Reshaping a nanobody against a zinc finger CCCH protein fragment

An arginine on one of the target's helices sits in the middle of this site, with an aromatic and aliphatic surface beside it and charged residues around the rim. The target is a sequence from tetrapod zinc finger CCCH domain-containing protein 7A-like isoform X1, possibly a single domain, and the binder is a nanobody, numbered sequentially along its chain. All structures and changes in binding described here are computational predictions that no measurement has confirmed.

Target sequence: MSSVSEERRKRQQSIKEGLQFIQSPLSYPGTQEQYAVYLRALVRNLFNEGNDVYRECDWNSSISQYTEALNIADYAKSEEILIHKEIIEKLLINRIACYSIMVSF

Starting nanobody: EVQLVESGGGLVQPGGSLRLSCAASGVTFSDNTVGWFRQAPGKGREFVATHRRVGSSVRTNYADSVKGRFTISRDNAGNSVYLQMNSLRAEDTAVYYCLFMIFDDPDVVPAPYYWGQGTQVTVSS

Predicted complex (target, then binder):
């Protein structure tokens, strides 16, 4: 079984590579169905990383992760790929939680 | 209801040590994050340290300004979390607050959280 630290490092690397690809001029080499899987995984990875960062009390970084995931979801829509509404709603709820805890003083 | 009470603050000379405690009532610390934050006059609250427990795994994180000087720990038998503060400096003067967060859903972070009332730490010659 991989350690929790190793799984998280792999997720962080996948996020980095995914964001670099989306920002590049390259076309995705697979089918649209494979691209949908790719973009959904990127959104899920950003969501999961945002949750871990939130639980470490780095709420500014958590907001950045959630915002980037939402940006990818908007991009996917322009490619006629839908990110499931459930995760969009969770991204929004969790980002609001960051703002709420930061002003609770 | 969960209540958090900080204690252990006081007046100390530079280079001295203090041990802060955060006692929780009404809850256990089995799968939680406990954090310490501090607030100096005229500034916002700033992160100091976290102790996250997930099952048997523990992860601690520290602000760069306190690494090597502060240590966060938990009491196995009780609902207490400690911040050992060594080599104290004038810049450590602040009200210190503990934060307790309970997580029971991997996808939902707006979980219950609780702030203590704070304990004053003053580092002065």
């Amino acid at each position: 079984m991989s350690s929790v630290s190793e799984e998280r490092r792999k997720r962080q690397q996948s996020i980095k590579e995914g964001l670099q690809f989306i920002q590049s001029p390259l076309s995705y080499p697979g089918t649209q169905e494979q691209y949908a899987v790719y973009l959904r995984a990127l959104v899920r990875n950003l969501f999961n990383e945002g949750n871990d960062v939130y639980r470490e009390c780095d709420w500014n970084s958590s907001i950045s992760q959630y915002t980037e995931a939402l940006n990818i979801a908007d991009y996917a829509k322009s490619e006629e790929i839908l990110i499931h509404k459930e995760i969009i709603e969770k991204l929004l709820i969790n980002r609001i939680a960051c703002y709420s805890i930061m002003v609770s003083f | 209801e969960v209540q958090l009470v900080e204690s252990g603050g006081g007046l100390v000379q530079p280079g001295g040590s203090l041990r802060l405690s955060c006692a929780a009532s009404g809850v256990t610390f089995s799968d939680n994050t406990v954090g310490w934050f501090r607030q100096a006059p005229g500034k916002g609250r700033e992160f100091v340290a976290t102790h996250r427990r997930v099952g048997s795994s523990v992860r601690t994180n520290y602000a760069d300004s306190v690494k090597g000087r502060f240590t966060i720990s938990r009491d196995n038998a009780g609902n207490s979390v400690y911040l050992q503060m060594n080599s104290l400096r004038a810049e450590d003067t602040a009200v210190y607050y503990c934060l307790f967060m309970i997580f029971d859903d991997p996808d939902v972070v707006p979980a219950p959280y609780y702030w203590g009332q704070g304990t004053q730490v003053t580092v002065s010659s």

At the start, the binder's Thr33 hydrogen bonds to the backbone of that arginine, Arg55, while the backbone of CDR3 residues Asp105 and Pro106 also bonds to it. The rest of CDR3 spreads over the neighboring helical surface, CDR2 faces the target's Asp52 and Glu56, and framework residues cover its Cys57, Trp59 and Phe105. Each design is made from the best design so far and compared with it.

The first design changes Arg52 to Asp and Arg59 to Tyr in CDR2, and Tyr113 to Met in CDR3. Predicted affinity falls sharply, and the complex cannot be modelled reliably. The two arginines had formed salt bridges with the target's Asp52 and Glu56, and Tyr113 had rested on its Ile101 and Ser104. Bringing an acid to an acidic patch is a plausible cause, but the three substitutions cannot be separated.

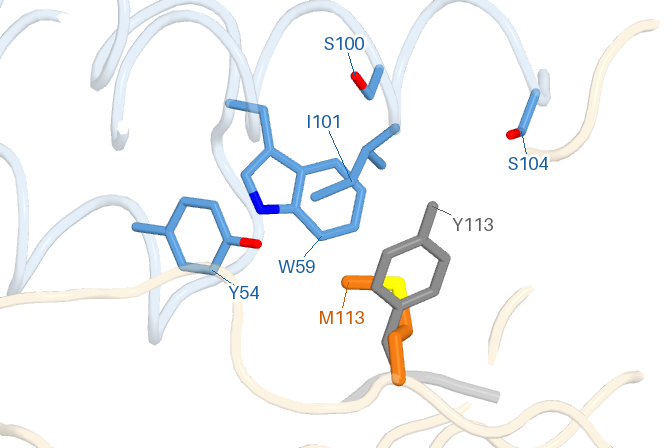
Tyr113 to Met near the target's Tyr54, Ile101 and Ser104, with the old side chain gray, the new one orange and target residues blue. Dashes in these pictures mark polar contacts in a single prediction; only those that persist from model to model count as bonds in the text.

Met101 to Val, Val109 to Thr and Tyr113 to Asn, all in CDR3, together give a large predicted loss, again with no dependable placement. Originally Met101 touches the target's Arg55 and Ile101, and Val109 lies against its Asn51, Tyr54 and Asn94. Each replacement is shorter or more polar, so the loop may lose too much nonpolar contact at once.

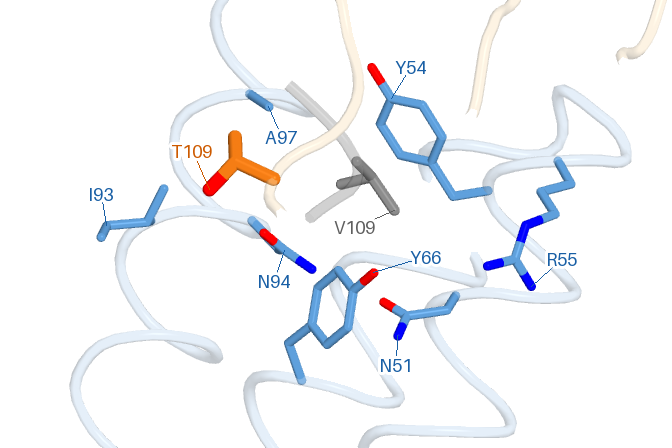
Val109 to Thr among the target's Asn51, Tyr54 and Asn94.

With Phe103 to Val alone, the nanobody is predicted to bind far worse, and its position becomes uncertain. The CDR3 phenylalanine had lain against the target's Tyr54 and Arg55. A flat ring can cover an arginine side chain, whereas valine probably cannot reach it.

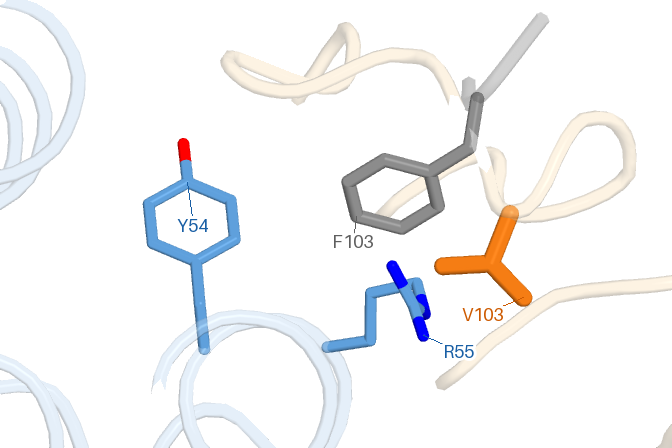
Phe103 to Val beside the target's Tyr54 and Arg55.

Tyr113 to Gln ranks higher and is carried forward. Glutamine keeps the contact with the target's Ile101 but gives up Ser104. Elsewhere, the binder's Val108 gains a backbone hydrogen bond to Arg55 and its Ser57 meets the target's Val4, while its Trp115 loses a hydrogen bond to Ser104 and Phe103 and Pro110 lose some packing. The slimmer side chain may let CDR3 settle differently.

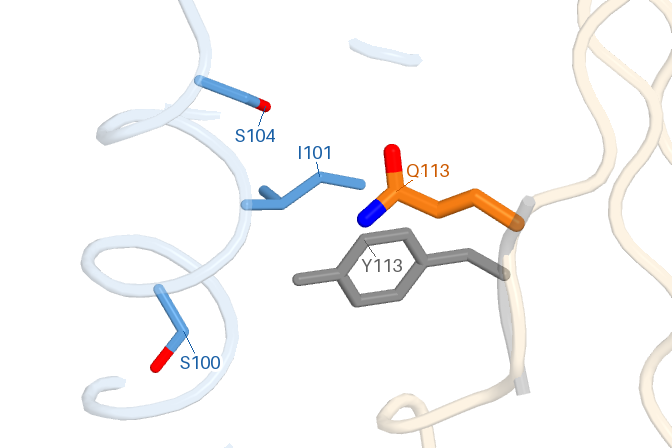
Tyr113 to Gln beside the target's Ser100, Ile101 and Ser104.

Leu99 to Tyr, at the base of CDR3, brings a steep predicted loss and leaves no trustworthy model of the complex. Leucine sits against the target's Trp59, and a longer, rigid ring with a hydroxyl probably does not fit there.

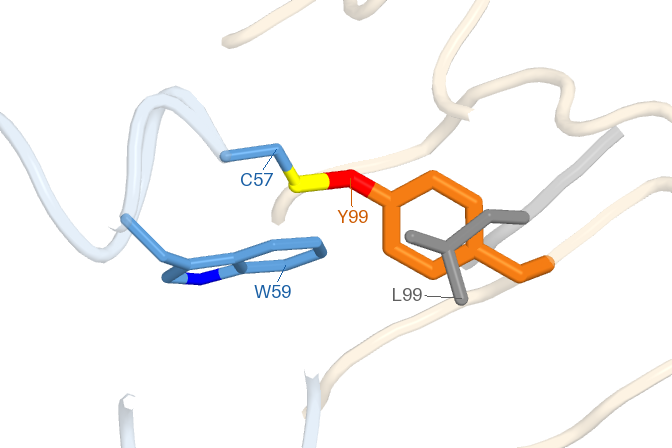
Leu99 to Tyr next to the target's Cys57 and Trp59.

Predicted affinity falls with Phe103 to Trp. Both rings lie on the target's Arg55. The binder's Gln113 gains a hydrogen bond to Tyr54, but its Arg52 comes close to the target's like-charged Arg8. These shifts do not clearly explain the loss.

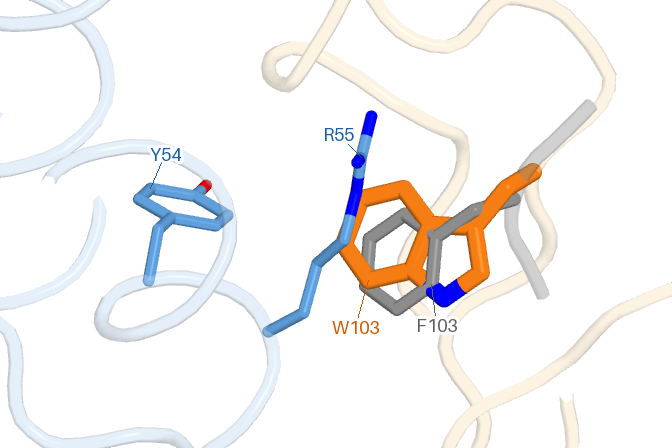
Phe103 to Trp beside the target's Tyr54 and Arg55.

Met101 to Leu is predicted to bind worse. In the best design so far, methionine only brushes the target's Tyr54, Arg55, Cys57 and Ile101, and leucine retains just a faint contact with Cys57. The binder's Phe47 and Thr50 also lose contact with the target's Cys57 and Glu56, respectively. A flexible, unbranched chain seems to suit this space better.

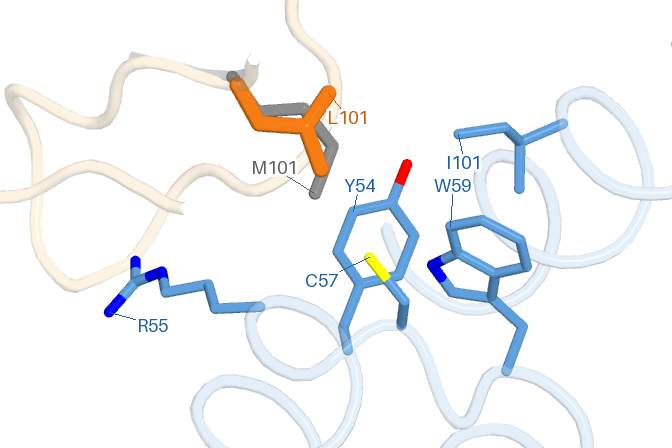
Met101 to Leu among the target's Tyr54, Arg55, Cys57 and Ile101.

Combining Phe29 to Leu in CDR1, Ser57 to Asn in CDR2 and Phe103 to Trp ranks far lower, with no reliable binding geometry. Phe29 had no steady contact with the target, Ser57 touched its Val4, and Phe103 covered its Arg55. Phe29 may support the shape of CDR1, but this design does not isolate it.

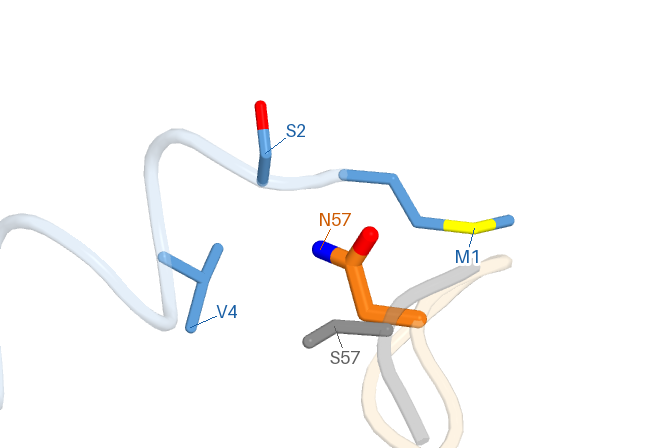
Ser57 to Asn near the target's Met1, Ser2 and Val4.

On its own, Ser57 to Asn leaves predicted affinity about level and is not kept. Asparagine touches the target's Val4 just as serine does. The previous loss therefore more likely comes from the other substitutions or from the combination.

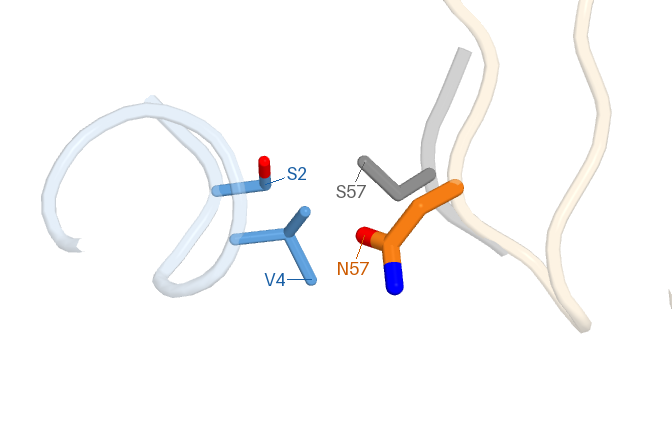
Ser57 to Asn beside the target's Ser2 and Val4.

Asp107 to Asn in CDR3 produces a predicted loss. Aspartate forms salt bridges with the target's Arg44 and Lys90, lies against its Phe47 and makes a backbone hydrogen bond to its Asn94. Asparagine loses all of this and only grazes Arg55, while the binder's Phe47, Thr50 and Ser57 lose contacts too. Since the two side chains are nearly the same shape, the negative charge is probably what anchors this part of the loop.

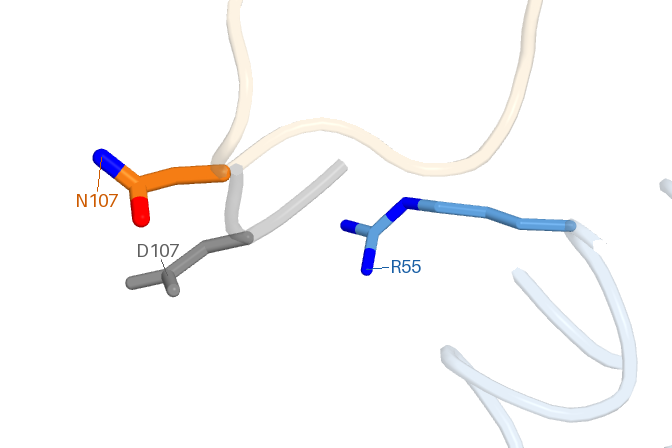
Asp107 to Asn with the target's Arg55, the old binder laid onto the new pose.

Predicted affinity drops steeply for Thr33 to Ile in CDR1, and the nanobody has no well-defined position. Threonine touches the target's Arg55 and hydrogen bonds to its backbone. Isoleucine is bulkier and has no hydroxyl, so it would both crowd the spot and leave that backbone group without its partner.

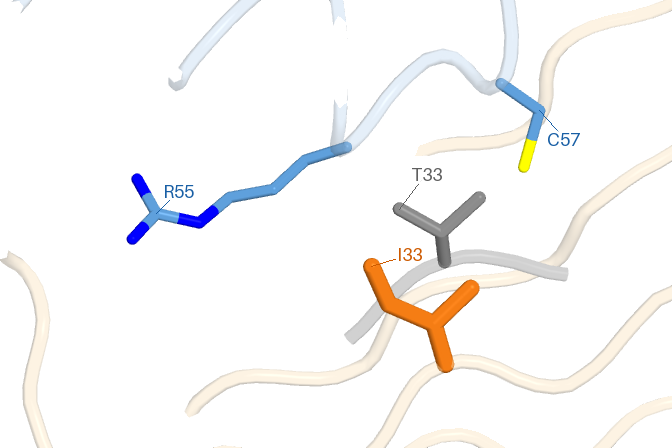
Thr33 to Ile beside the target's Arg55 and Cys57.

Val109 to Ile ranks lower. Isoleucine keeps valine's contacts with the target's Asn51, Tyr54 and Asn94 and also reaches Arg55. However, the binder's Asp105 and Val108 lose their backbone hydrogen bonds to Arg55, and Asp107 loses its own to Asn94. The extra carbon appears to wedge the loop away from the target.

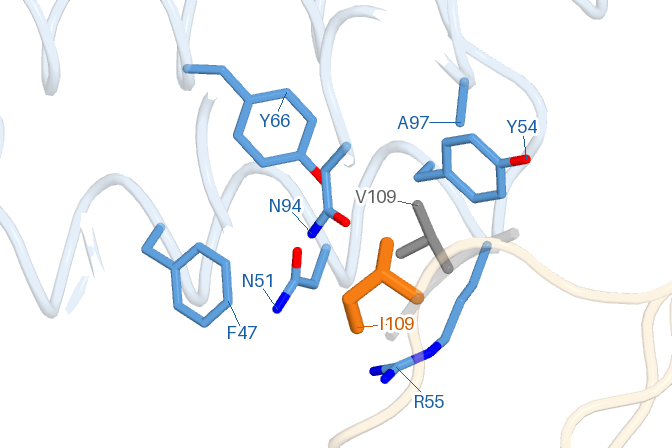
Val109 to Ile among the target's Asn51, Tyr54, Arg55 and Asn94.

Ser57 to Asn and Arg59 to Ser in CDR2, with Pro110 to Gly in CDR3, give a predicted gain, and all three are carried forward. Asn57 now hydrogen bonds to the target's Ser2. Ser59 gives up the salt bridge to Glu56 but removes a positive charge from beside the target's Arg8, although the binder's Arg52 now approaches that residue. Gly110 hardly reaches Ala97, on which proline rested, and the binder's Asp31 gains a salt bridge to Arg55. Asn57 was neutral alone, so relieved repulsion or a freer loop may contribute, but neither is isolated.

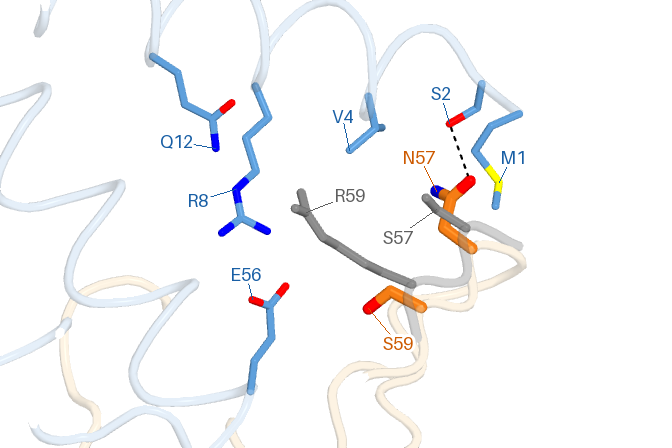
Arg59 to Ser and Ser57 to Asn near the target's Ser2, Val4, Arg8 and Glu56.

Val109 to His is predicted to bind much worse. Histidine leaves the target's Asn51 and Tyr54 for Ile93, staying by Asn94 and bonding to it through the backbone. The binder loses the Pro106 backbone bond to Asn51, the Asp107 salt bridge to Arg44 and the Asn57 bond to Ser2. As with isoleucine, a side chain larger than valine seems to displace the loop.

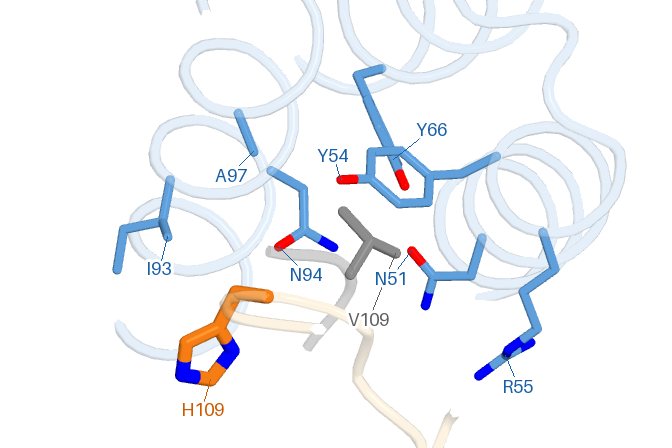
Val109 to His among the target's Asn51, Tyr54, Ile93 and Asn94.

Gly110 to Phe makes little difference to predicted affinity and is set aside. The ring lies across the target's Ile93, Ile96 and Ala97, where glycine made almost no contact. There is evidently room, but the contacts do not explain why filling it brings no benefit.

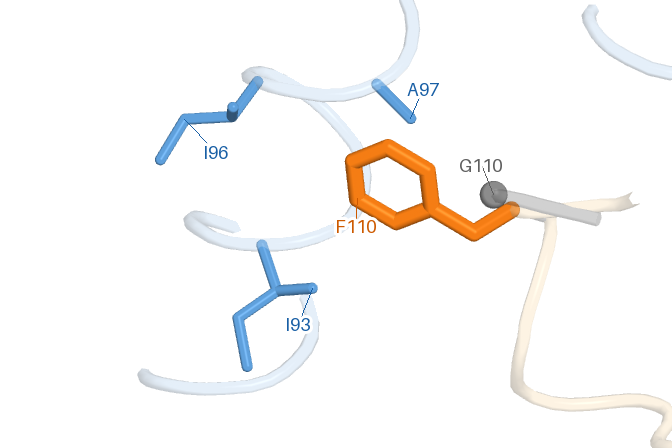
Gly110 to Phe beside the target's Ile93, Ile96 and Ala97.

Predicted affinity rises with Pro112 to Glu in CDR3, which joins the best design so far. Neither residue touches the target steadily. The neighboring Gln113 now lies against the target's Tyr54 and hydrogen bonds to it, and Met101 settles on Arg55, while the Asp31 salt bridge, the Asn57 bond to Ser2 and the Phe103 contact with Tyr54 disappear. The effect is presumably indirect, through backbone freedom or overall charge.

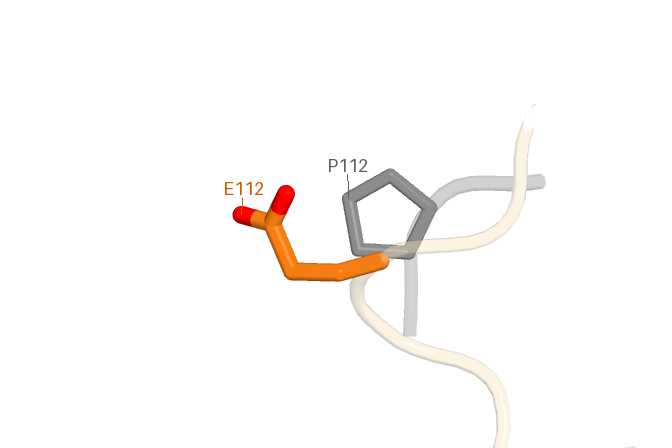
Pro112 to Glu, with no target residue close enough to be drawn.

Phe103 to Trp, made on this newer background, ranks about the same and is not kept. Either ring covers the target's Arg55, while the binder's Met101 shifts from Arg55 to Trp59. The same substitution was a predicted loss earlier, so tolerance for the larger ring seems to depend on the surrounding loops.

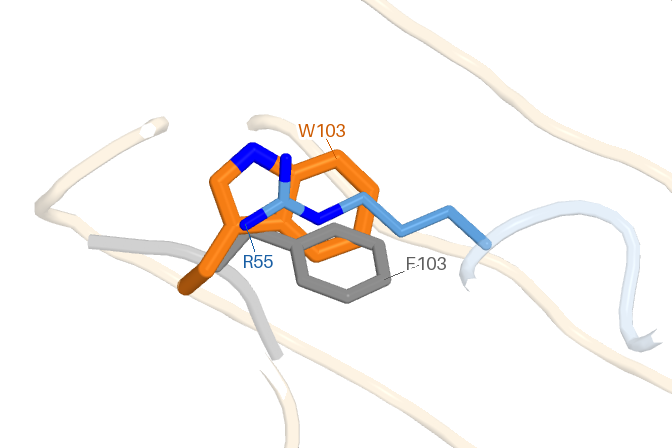
Phe103 to Trp beside the target's Arg55.

The best design overall carries Ser57 to Asn, Arg59 to Ser, Pro110 to Gly, Pro112 to Glu and Tyr113 to Gln. It is predicted to bind far better than the start, and its interface is modelled with confidence.

Final nanobody: EVQLVESGGGLVQPGGSLRLSCAASGVTFSDNTVGWFRQAPGKGREFVATHRRVGSNVSTNYADSVKGRFTISRDNAGNSVYLQMNSLRAEDTAVYYCLFMIFDDPDVVGAEQYWGQGTQVTVSS

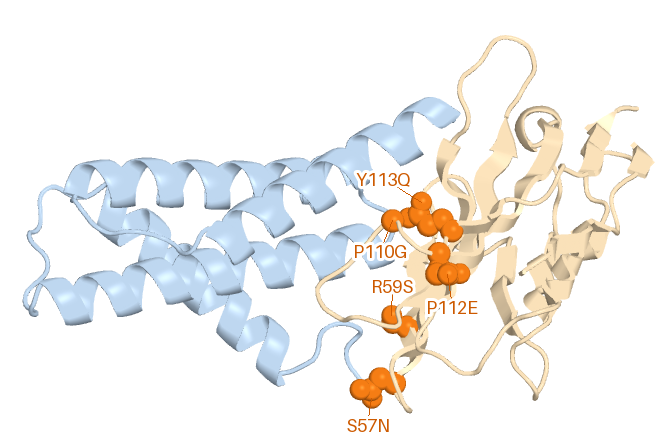
The whole final complex, with the target pale blue, the binder pale orange and the side chains that differ from the start as orange spheres.

The predictions favor a binder built around the target's Arg55, with a small hydroxyl side chain at binder position 33, an aromatic ring at 103, a flexible methionine at 101, and the backbone of residues 105, 106 and 108 close enough to hydrogen bond. They favor an acid at 107 for the target's Arg44 and Lys90, a compact valine at 109 against its Asn51, Tyr54 and Asn94, and leucine at 99 against its Trp59. The binder's Arg52 still pairs with the target's Asp52 and Glu56, and its framework still covers the target's Cys57, Trp59 and Phe105, though none of these binder residues is varied alone.

The predicted room for improvement lies at the margins, with glutamine at binder position 113, glutamate in place of proline at 112, and the joint change at 57, 59 and 110. The predictions argue against adding bulk at 33, 99 or 109, shrinking the ring at 103, branching the chain at 101 or neutralizing 107. Extra contact is not enough by itself, especially when it costs CDR3 its backbone hydrogen bonds to the target.